# Antibody Fv design against a Rotaria TLDc domain-containing protein

Target sequence: MLINRSFRTSKKWSLIYKATEHDFSSDDFHRLCDNHGAILTLIETRRRLHRRKHDSIFGGYTTVPWSSQHRFHHDPQAFLFQLSQDDIIRFHLRSNDQIAVSHYPETGPVFGLNDIYICDRSNQCKLSHSKFPYSYEDLEENGKGRKTFSKSNHFFVHEIEVYTAIA

Starting Fv, numbered sequentially along each chain: VH: QVQLQESGPGLVKPSETLSLTCTVSGGSIDVDIWSWVRQPPGKGLEWIGYIIYGVGPVYNPSLKSRLTISVDMSKSQFSLTLSSATAADTAVYYCARFNLFRPDTDEDYWGQGTLVTVSS VL: DIVMTQSPLSLPVTPGEPASISCRSSQSLLYIDGINYLAWYLQKPGQSPQLLIYLVSNRASGVPDRFSGSGSGTDFTLKISRVEAEDVGVYYCMQYGEGPFTFGQGTRLEIK

All structures and binding effects described here were predicted by computation, and none was measured.

## Heavy-chain loops and neighboring light-chain positions

The first candidate combined heavy I33L and Y50H. Both original residues rested against target Phe72, and Ile33 also touched target Leu113. Predicted binding showed a large loss relative to the starting design, which remained the working design. No reliable pose emerged, perhaps because the fit around Phe72 was disturbed.

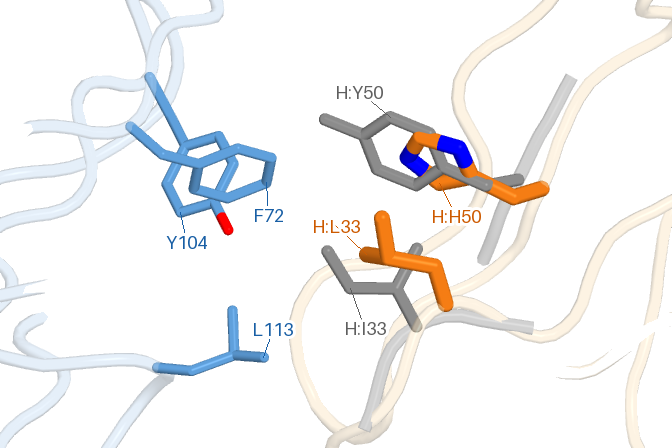
Heavy I33L and Y50H, with old side chains gray, new ones orange, and target Phe72, Tyr104 and Leu113 blue. Throughout, dashed lines are the polar contacts of just the one model drawn; the discussion ignores those that don't recur across predictions.

Next came heavy Y53R, R102S and D104Y with light F101Y. Heavy Tyr53 hydrogen-bonded through its backbone to target Lys131, Arg102 bonded to target Tyr134, and Asp104 to target Arg94 and Gln98. Light Phe101 grazed target Phe72. With these replacements, the Fv was predicted to bind far less tightly. It could not be placed confidently, leaving the cause unresolved.

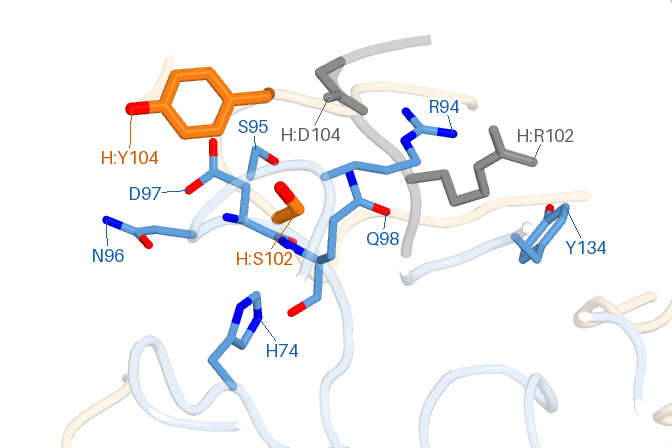
Heavy R102S and D104Y, overlaid on the earlier pose near target Arg94, Gln98 and Tyr134.

Heavy D30T, V31F, R102P and T105V followed. Asp30 formed a salt bridge with target Arg146, Val31 and Arg102 lay against target Tyr134, and Thr105 brushed target Arg94. The complex was expected to form far less readily. There was no dependable structure, although lost charge pairing or a proline-constrained loop could have contributed.

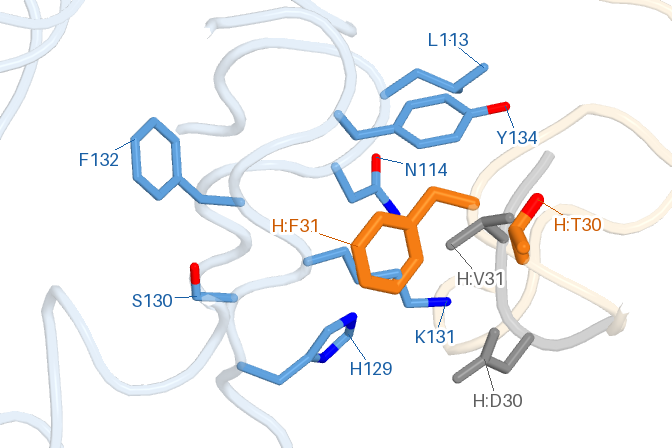
Heavy V31F and D30T, overlaid on the earlier pose near target Leu113, Lys131 and Tyr134.

Heavy D32N and light Y54S replaced residues that hydrogen-bonded to target Tyr134 and Asp97, respectively. In the model, this candidate looked like a worse binder than the working design. Both bonds disappeared, as did two from the heavy backbone to target Lys131, suggesting a wider loosening of polar contacts.

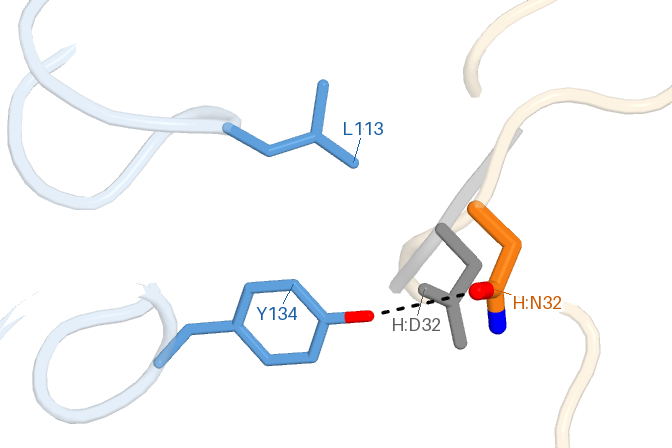
Heavy D32N beside target Leu113 and Tyr134.

Heavy Y53A was paired with light L55I. Tyr53 held target Lys131 through its backbone, while Leu55 only skimmed target His74 and Asp97. Predicted affinity was roughly maintained, and neither replacement was kept. Ile55 settled against target His74, and Ala53 preserved the backbone bond, which apparently needed no aromatic ring.

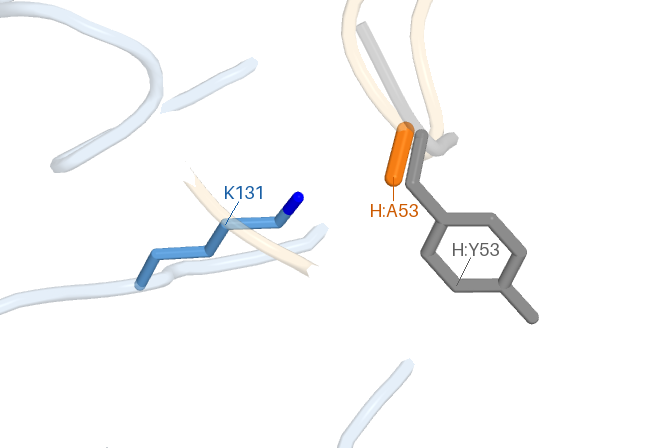
Heavy Y53A beside target Lys131.

Heavy Y50L and D104N changed a ring resting on target Phe72 and an acid paired with target Arg94. Modelled association was strongly disfavored relative to the working design. No trustworthy pose resulted, but losing aromatic packing or the salt bridge was a plausible cause.

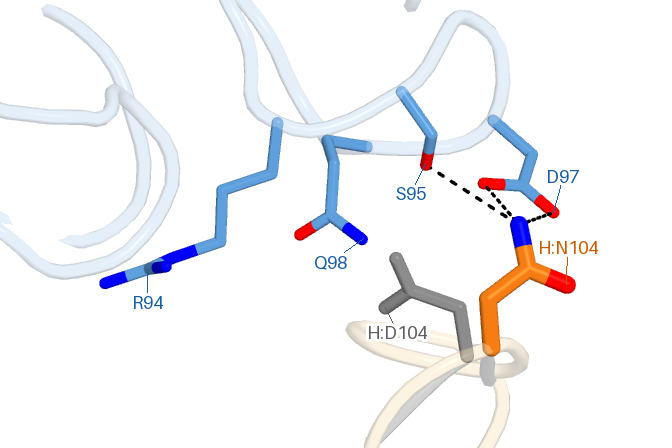
Heavy D104N near target Arg94, Asp97 and Gln98.

## Around target His70 to His74

Light Y37F and L55F were tried together. Tyr37 hydrogen-bonded to the backbone of target Phe72 and His74, and Leu55 lay at the edge of His74. The computed result was a large loss of binding, with no reliable pose. Phenylalanine lacks the hydroxyl those bonds required, though extra bulk at light position 55 might also have interfered.

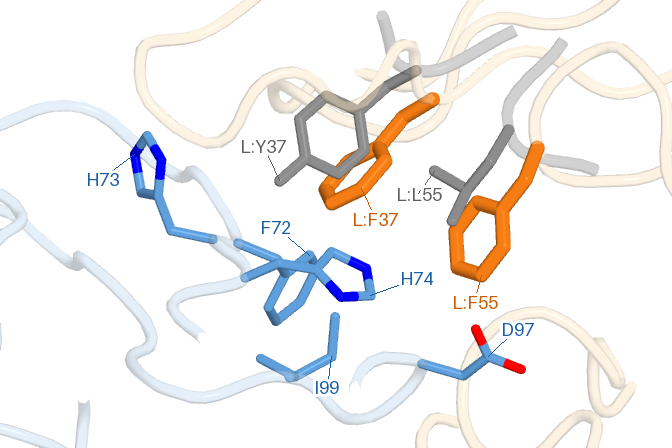
Light Y37F and L55F near target Phe72, His74 and Asp97.

Another candidate carried heavy Y50Q and D104G with light Y31D and D33E. The original residues contacted target Phe72, Arg94, Arg71 and His73, respectively. With these replacements, the modelled Fv appeared to bind much less tightly. Its placement was uncertain, and no single replacement could be blamed.

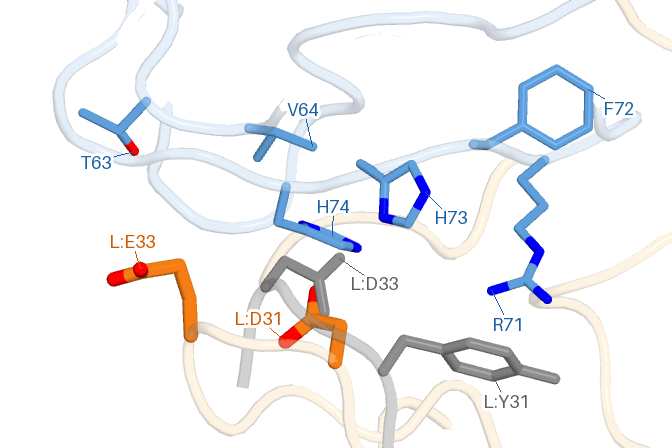
Light D33E and Y31D, overlaid on the earlier pose near target Arg71, His73 and His74.

Light G97T and G99E replaced glycines that grazed target His70, with Gly97 also near target Arg71. The complex was predicted to form much less readily. No convincing pose was found. The loop may have lacked room for these side chains or needed backbone angles that favor glycine.

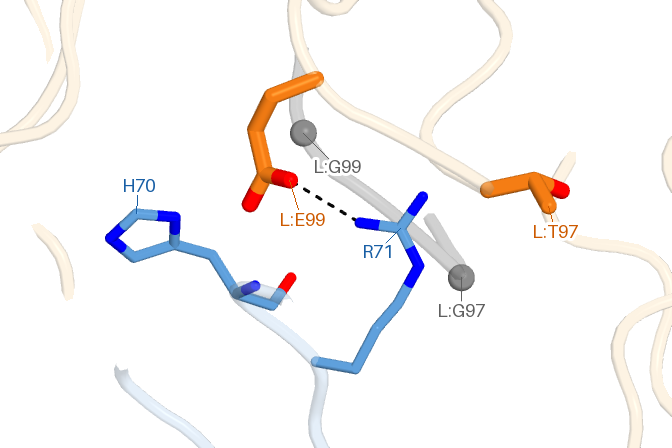
Light G97T and G99E beside target His70 and Arg71.

## Heavy CDR1 and the other contact loops

Heavy D32N returned alongside heavy I33T. Asp32 bonded to target Tyr134, and Ile33 lay across target Phe72 and Leu113. This candidate looked like a far worse binder in the prediction and had no dependable pose. A smaller, polar threonine may have suited that hydrophobic patch poorly, but it was not tested alone.

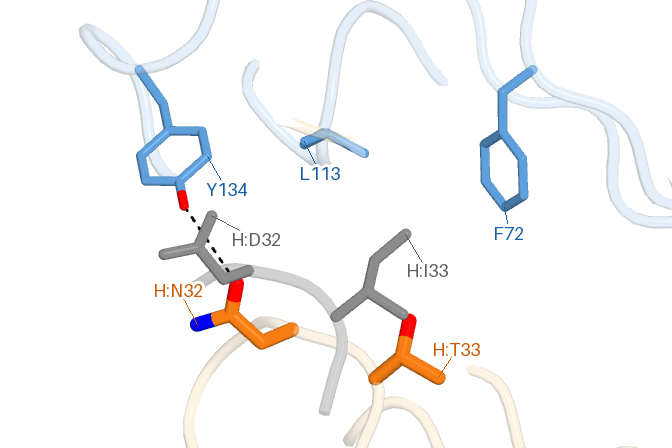
Heavy D32N and I33T near target Phe72, Leu113 and Tyr134.

Heavy D30Q came with light Y37A. Asp30 engaged target Lys131 and Arg146, while Tyr37 bonded to the target backbone at Phe72 and His74. Predicted affinity worsened sharply. Gln30 merely brushed target Lys131, and Ala37 made no lasting contact. A new backbone bond from heavy Gly54 to target Tyr117 apparently could not compensate.

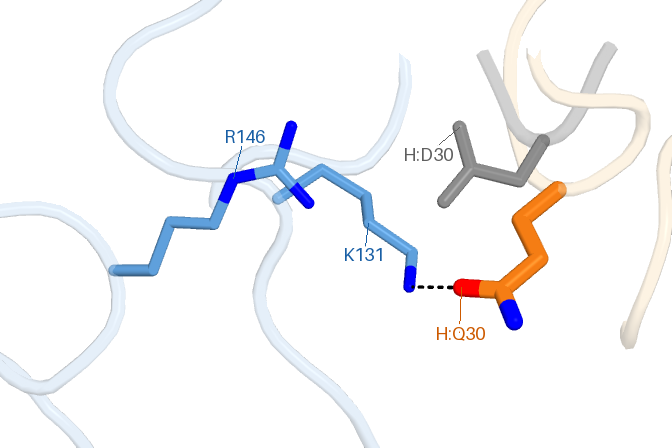
Heavy D30Q beside target Lys131 and Arg146.

Heavy V31I and G54E changed a valine lying against target Lys131 and Tyr134 and a glycine just reaching target Tyr117 and His129. Computed association was favored, and this candidate became the working design. Ile31 kept the same partners. Glu54 formed a salt bridge with target Lys131 and a hydrogen bond with target His154, while heavy Tyr53 lost its backbone bond. The new charge pair was a plausible benefit, although the replacements were never separated.

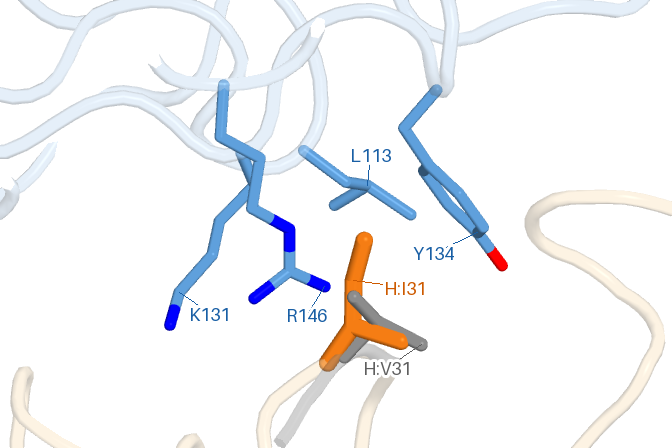
Heavy V31I near target Leu113, Lys131 and Tyr134.

## The CDR3 loops and their surroundings

Heavy D32P and F101L were combined with light Y31F and G97L. Heavy Asp32 bonded to target Tyr134, and heavy Phe101 rested on target Phe72 and Ile99. Both light residues contacted target Arg71, Gly97 through its backbone. Predicted binding showed a large loss against the working design. Pro32, Leu101 and Phe31 all found packing partners, but the bonds from heavy position 32 and light position 97 vanished. Light Asp33 also lost its bond to target His73, and heavy Ile52 left target Phe72, suggesting a shifted fit.

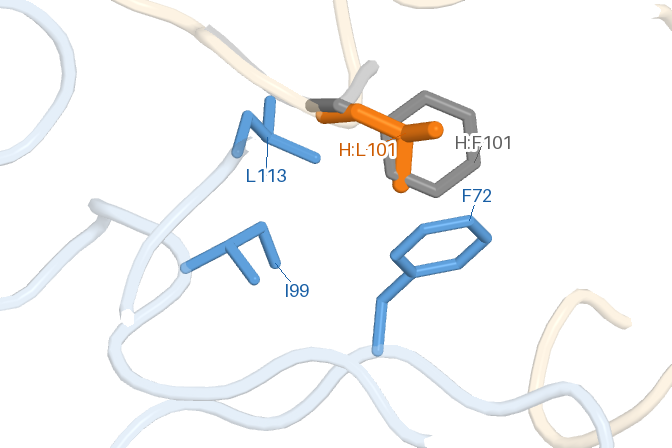
Heavy F101L near target Phe72, Ile99 and Leu113.

The next candidate carried heavy V55M, R102M and T105W with light Y31W. Val55 touched target Tyr104 and Tyr117, Arg102 hydrogen-bonded to target Tyr134, Thr105 had no stable partner, and Tyr31 lay against target Arg71 and His73. The Fv was predicted to bind far less tightly. Met55 and Trp31 preserved the packing, Trp31 added a bond to target His73, and Trp105 stayed unengaged. Met102 still touched target Tyr134 but lost the hydrogen bonds, which may explain only part of so large a drop.

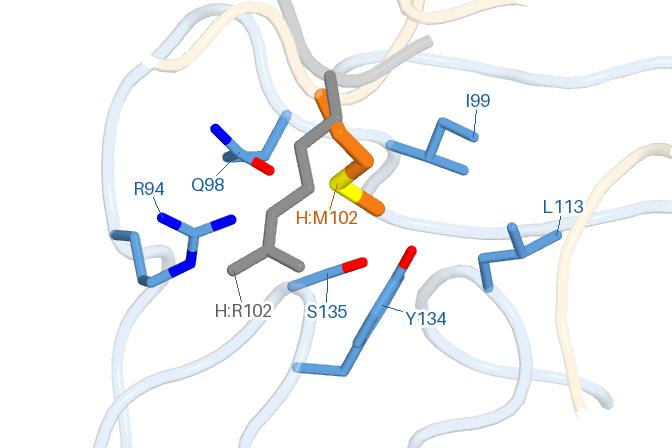
Heavy R102M near target Arg94, Tyr134 and Ser135.

Heavy D32G and light I35V shortened residues that bonded to target Tyr134 and leaned on target His74, respectively. The complex was expected to form more readily, and both replacements entered the working design. Val35 kept its contact, Gly32 grazed target Leu113, and heavy Arg97 now bonded to target Tyr134. Removing the aspartate side chain may have freed Arg97 for that role, which was not seen with asparagine or proline, though I35V could also have contributed.

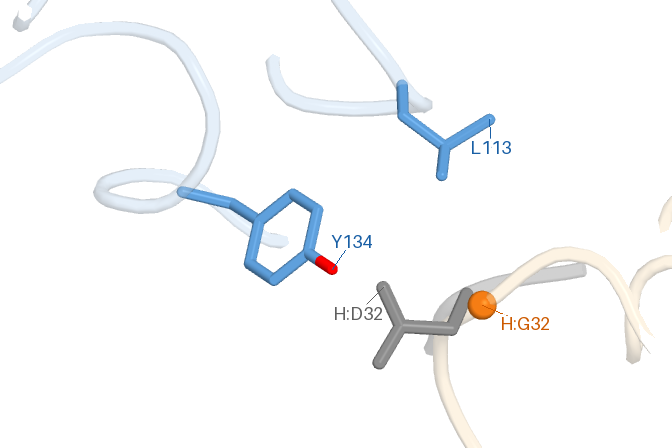
Heavy D32G beside target Leu113 and Tyr134.

Heavy Y53N and P103A were tried with light E98Q and F101Y. Tyr53 skimmed target Asn114 and Lys131, Pro103 rested on target Asp97, Glu98 formed a salt bridge with target Arg71, and light Phe101 had no stable contact. Predicted association was favored over the working design, and all four replacements were kept. Asn53 restored the backbone bond to target Lys131, which also gained a salt bridge from heavy Asp30. Ala103 lay against target Tyr134, suggesting that the loop had repositioned without its proline. These gains may have outweighed the lost salt bridge, as light Gln98 and Tyr101 scarcely reached the target.

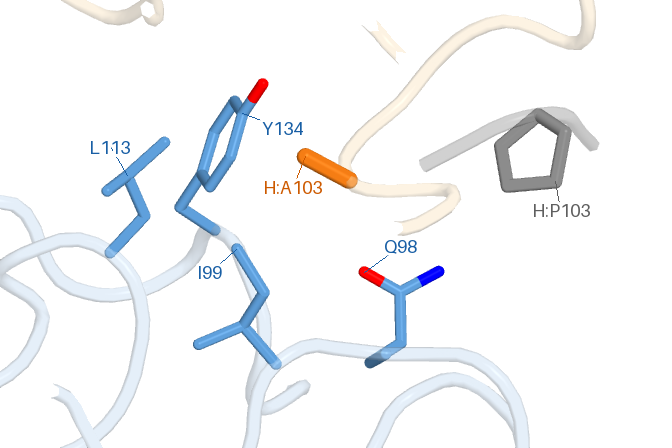
Heavy P103A, with the old binder overlaid on the new pose near target Gln98, Ile99 and Tyr134.

## The whole interface

The best design carried heavy V31I, D32G, Y53N, G54E and P103A with light I35V, E98Q and F101Y. It was predicted to bind far better than the start, with a confidently modelled interface.

Final Fv: VH: QVQLQESGPGLVKPSETLSLTCTVSGGSIDIGIWSWVRQPPGKGLEWIGYIINEVGPVYNPSLKSRLTISVDMSKSQFSLTLSSATAADTAVYYCARFNLFRADTDEDYWGQGTLVTVSS VL: DIVMTQSPLSLPVTPGEPASISCRSSQSLLYIDGVNYLAWYLQKPGQSPQLLIYLVSNRASGVPDRFSGSGSGTDFTLKISRVEAEDVGVYYCMQYGQGPYTFGQGTRLEIK

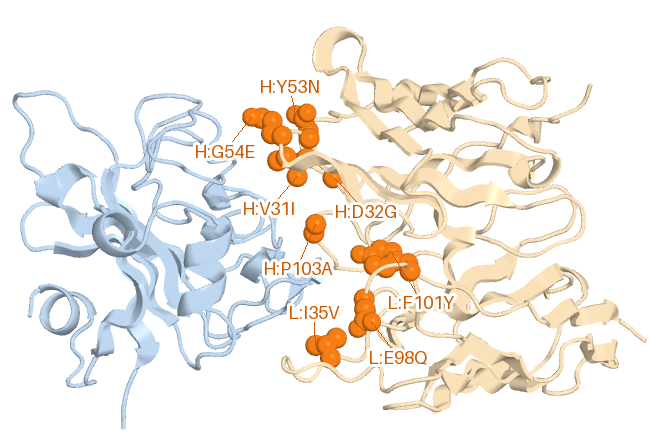
The final complex, with the target pale blue, the binder pale orange and side chains changed from the start as orange spheres.

The predictions favored hydrophobic and aromatic side chains around target Phe72, supplied by heavy Ile33, Tyr50, Ile52 and Phe101. They also favored acids at heavy positions 30 and 54, both facing target Lys131, with Asp30 also reaching target Arg146. Target Tyr134 was met by aliphatic heavy Ile31 and Ala103 and a hydrogen bond from heavy Arg97, with glycine at heavy position 32. On the light chain, Asp33 and Tyr37 supplied hydrogen bonds along target Phe72 to His74, flanked by aromatic Tyr31 and aliphatic Val35. Heavy position 53 bonded through its backbone and accepted smaller residues.

The predictions disfavored candidates that altered the Phe72 cluster, neutralized heavy Asp30, removed the light Tyr37 hydroxyl, replaced heavy Arg102 or Asp104, or enlarged light Gly97 and Gly99. Every candidate combined replacements, so these preferences for individual positions remain inferences.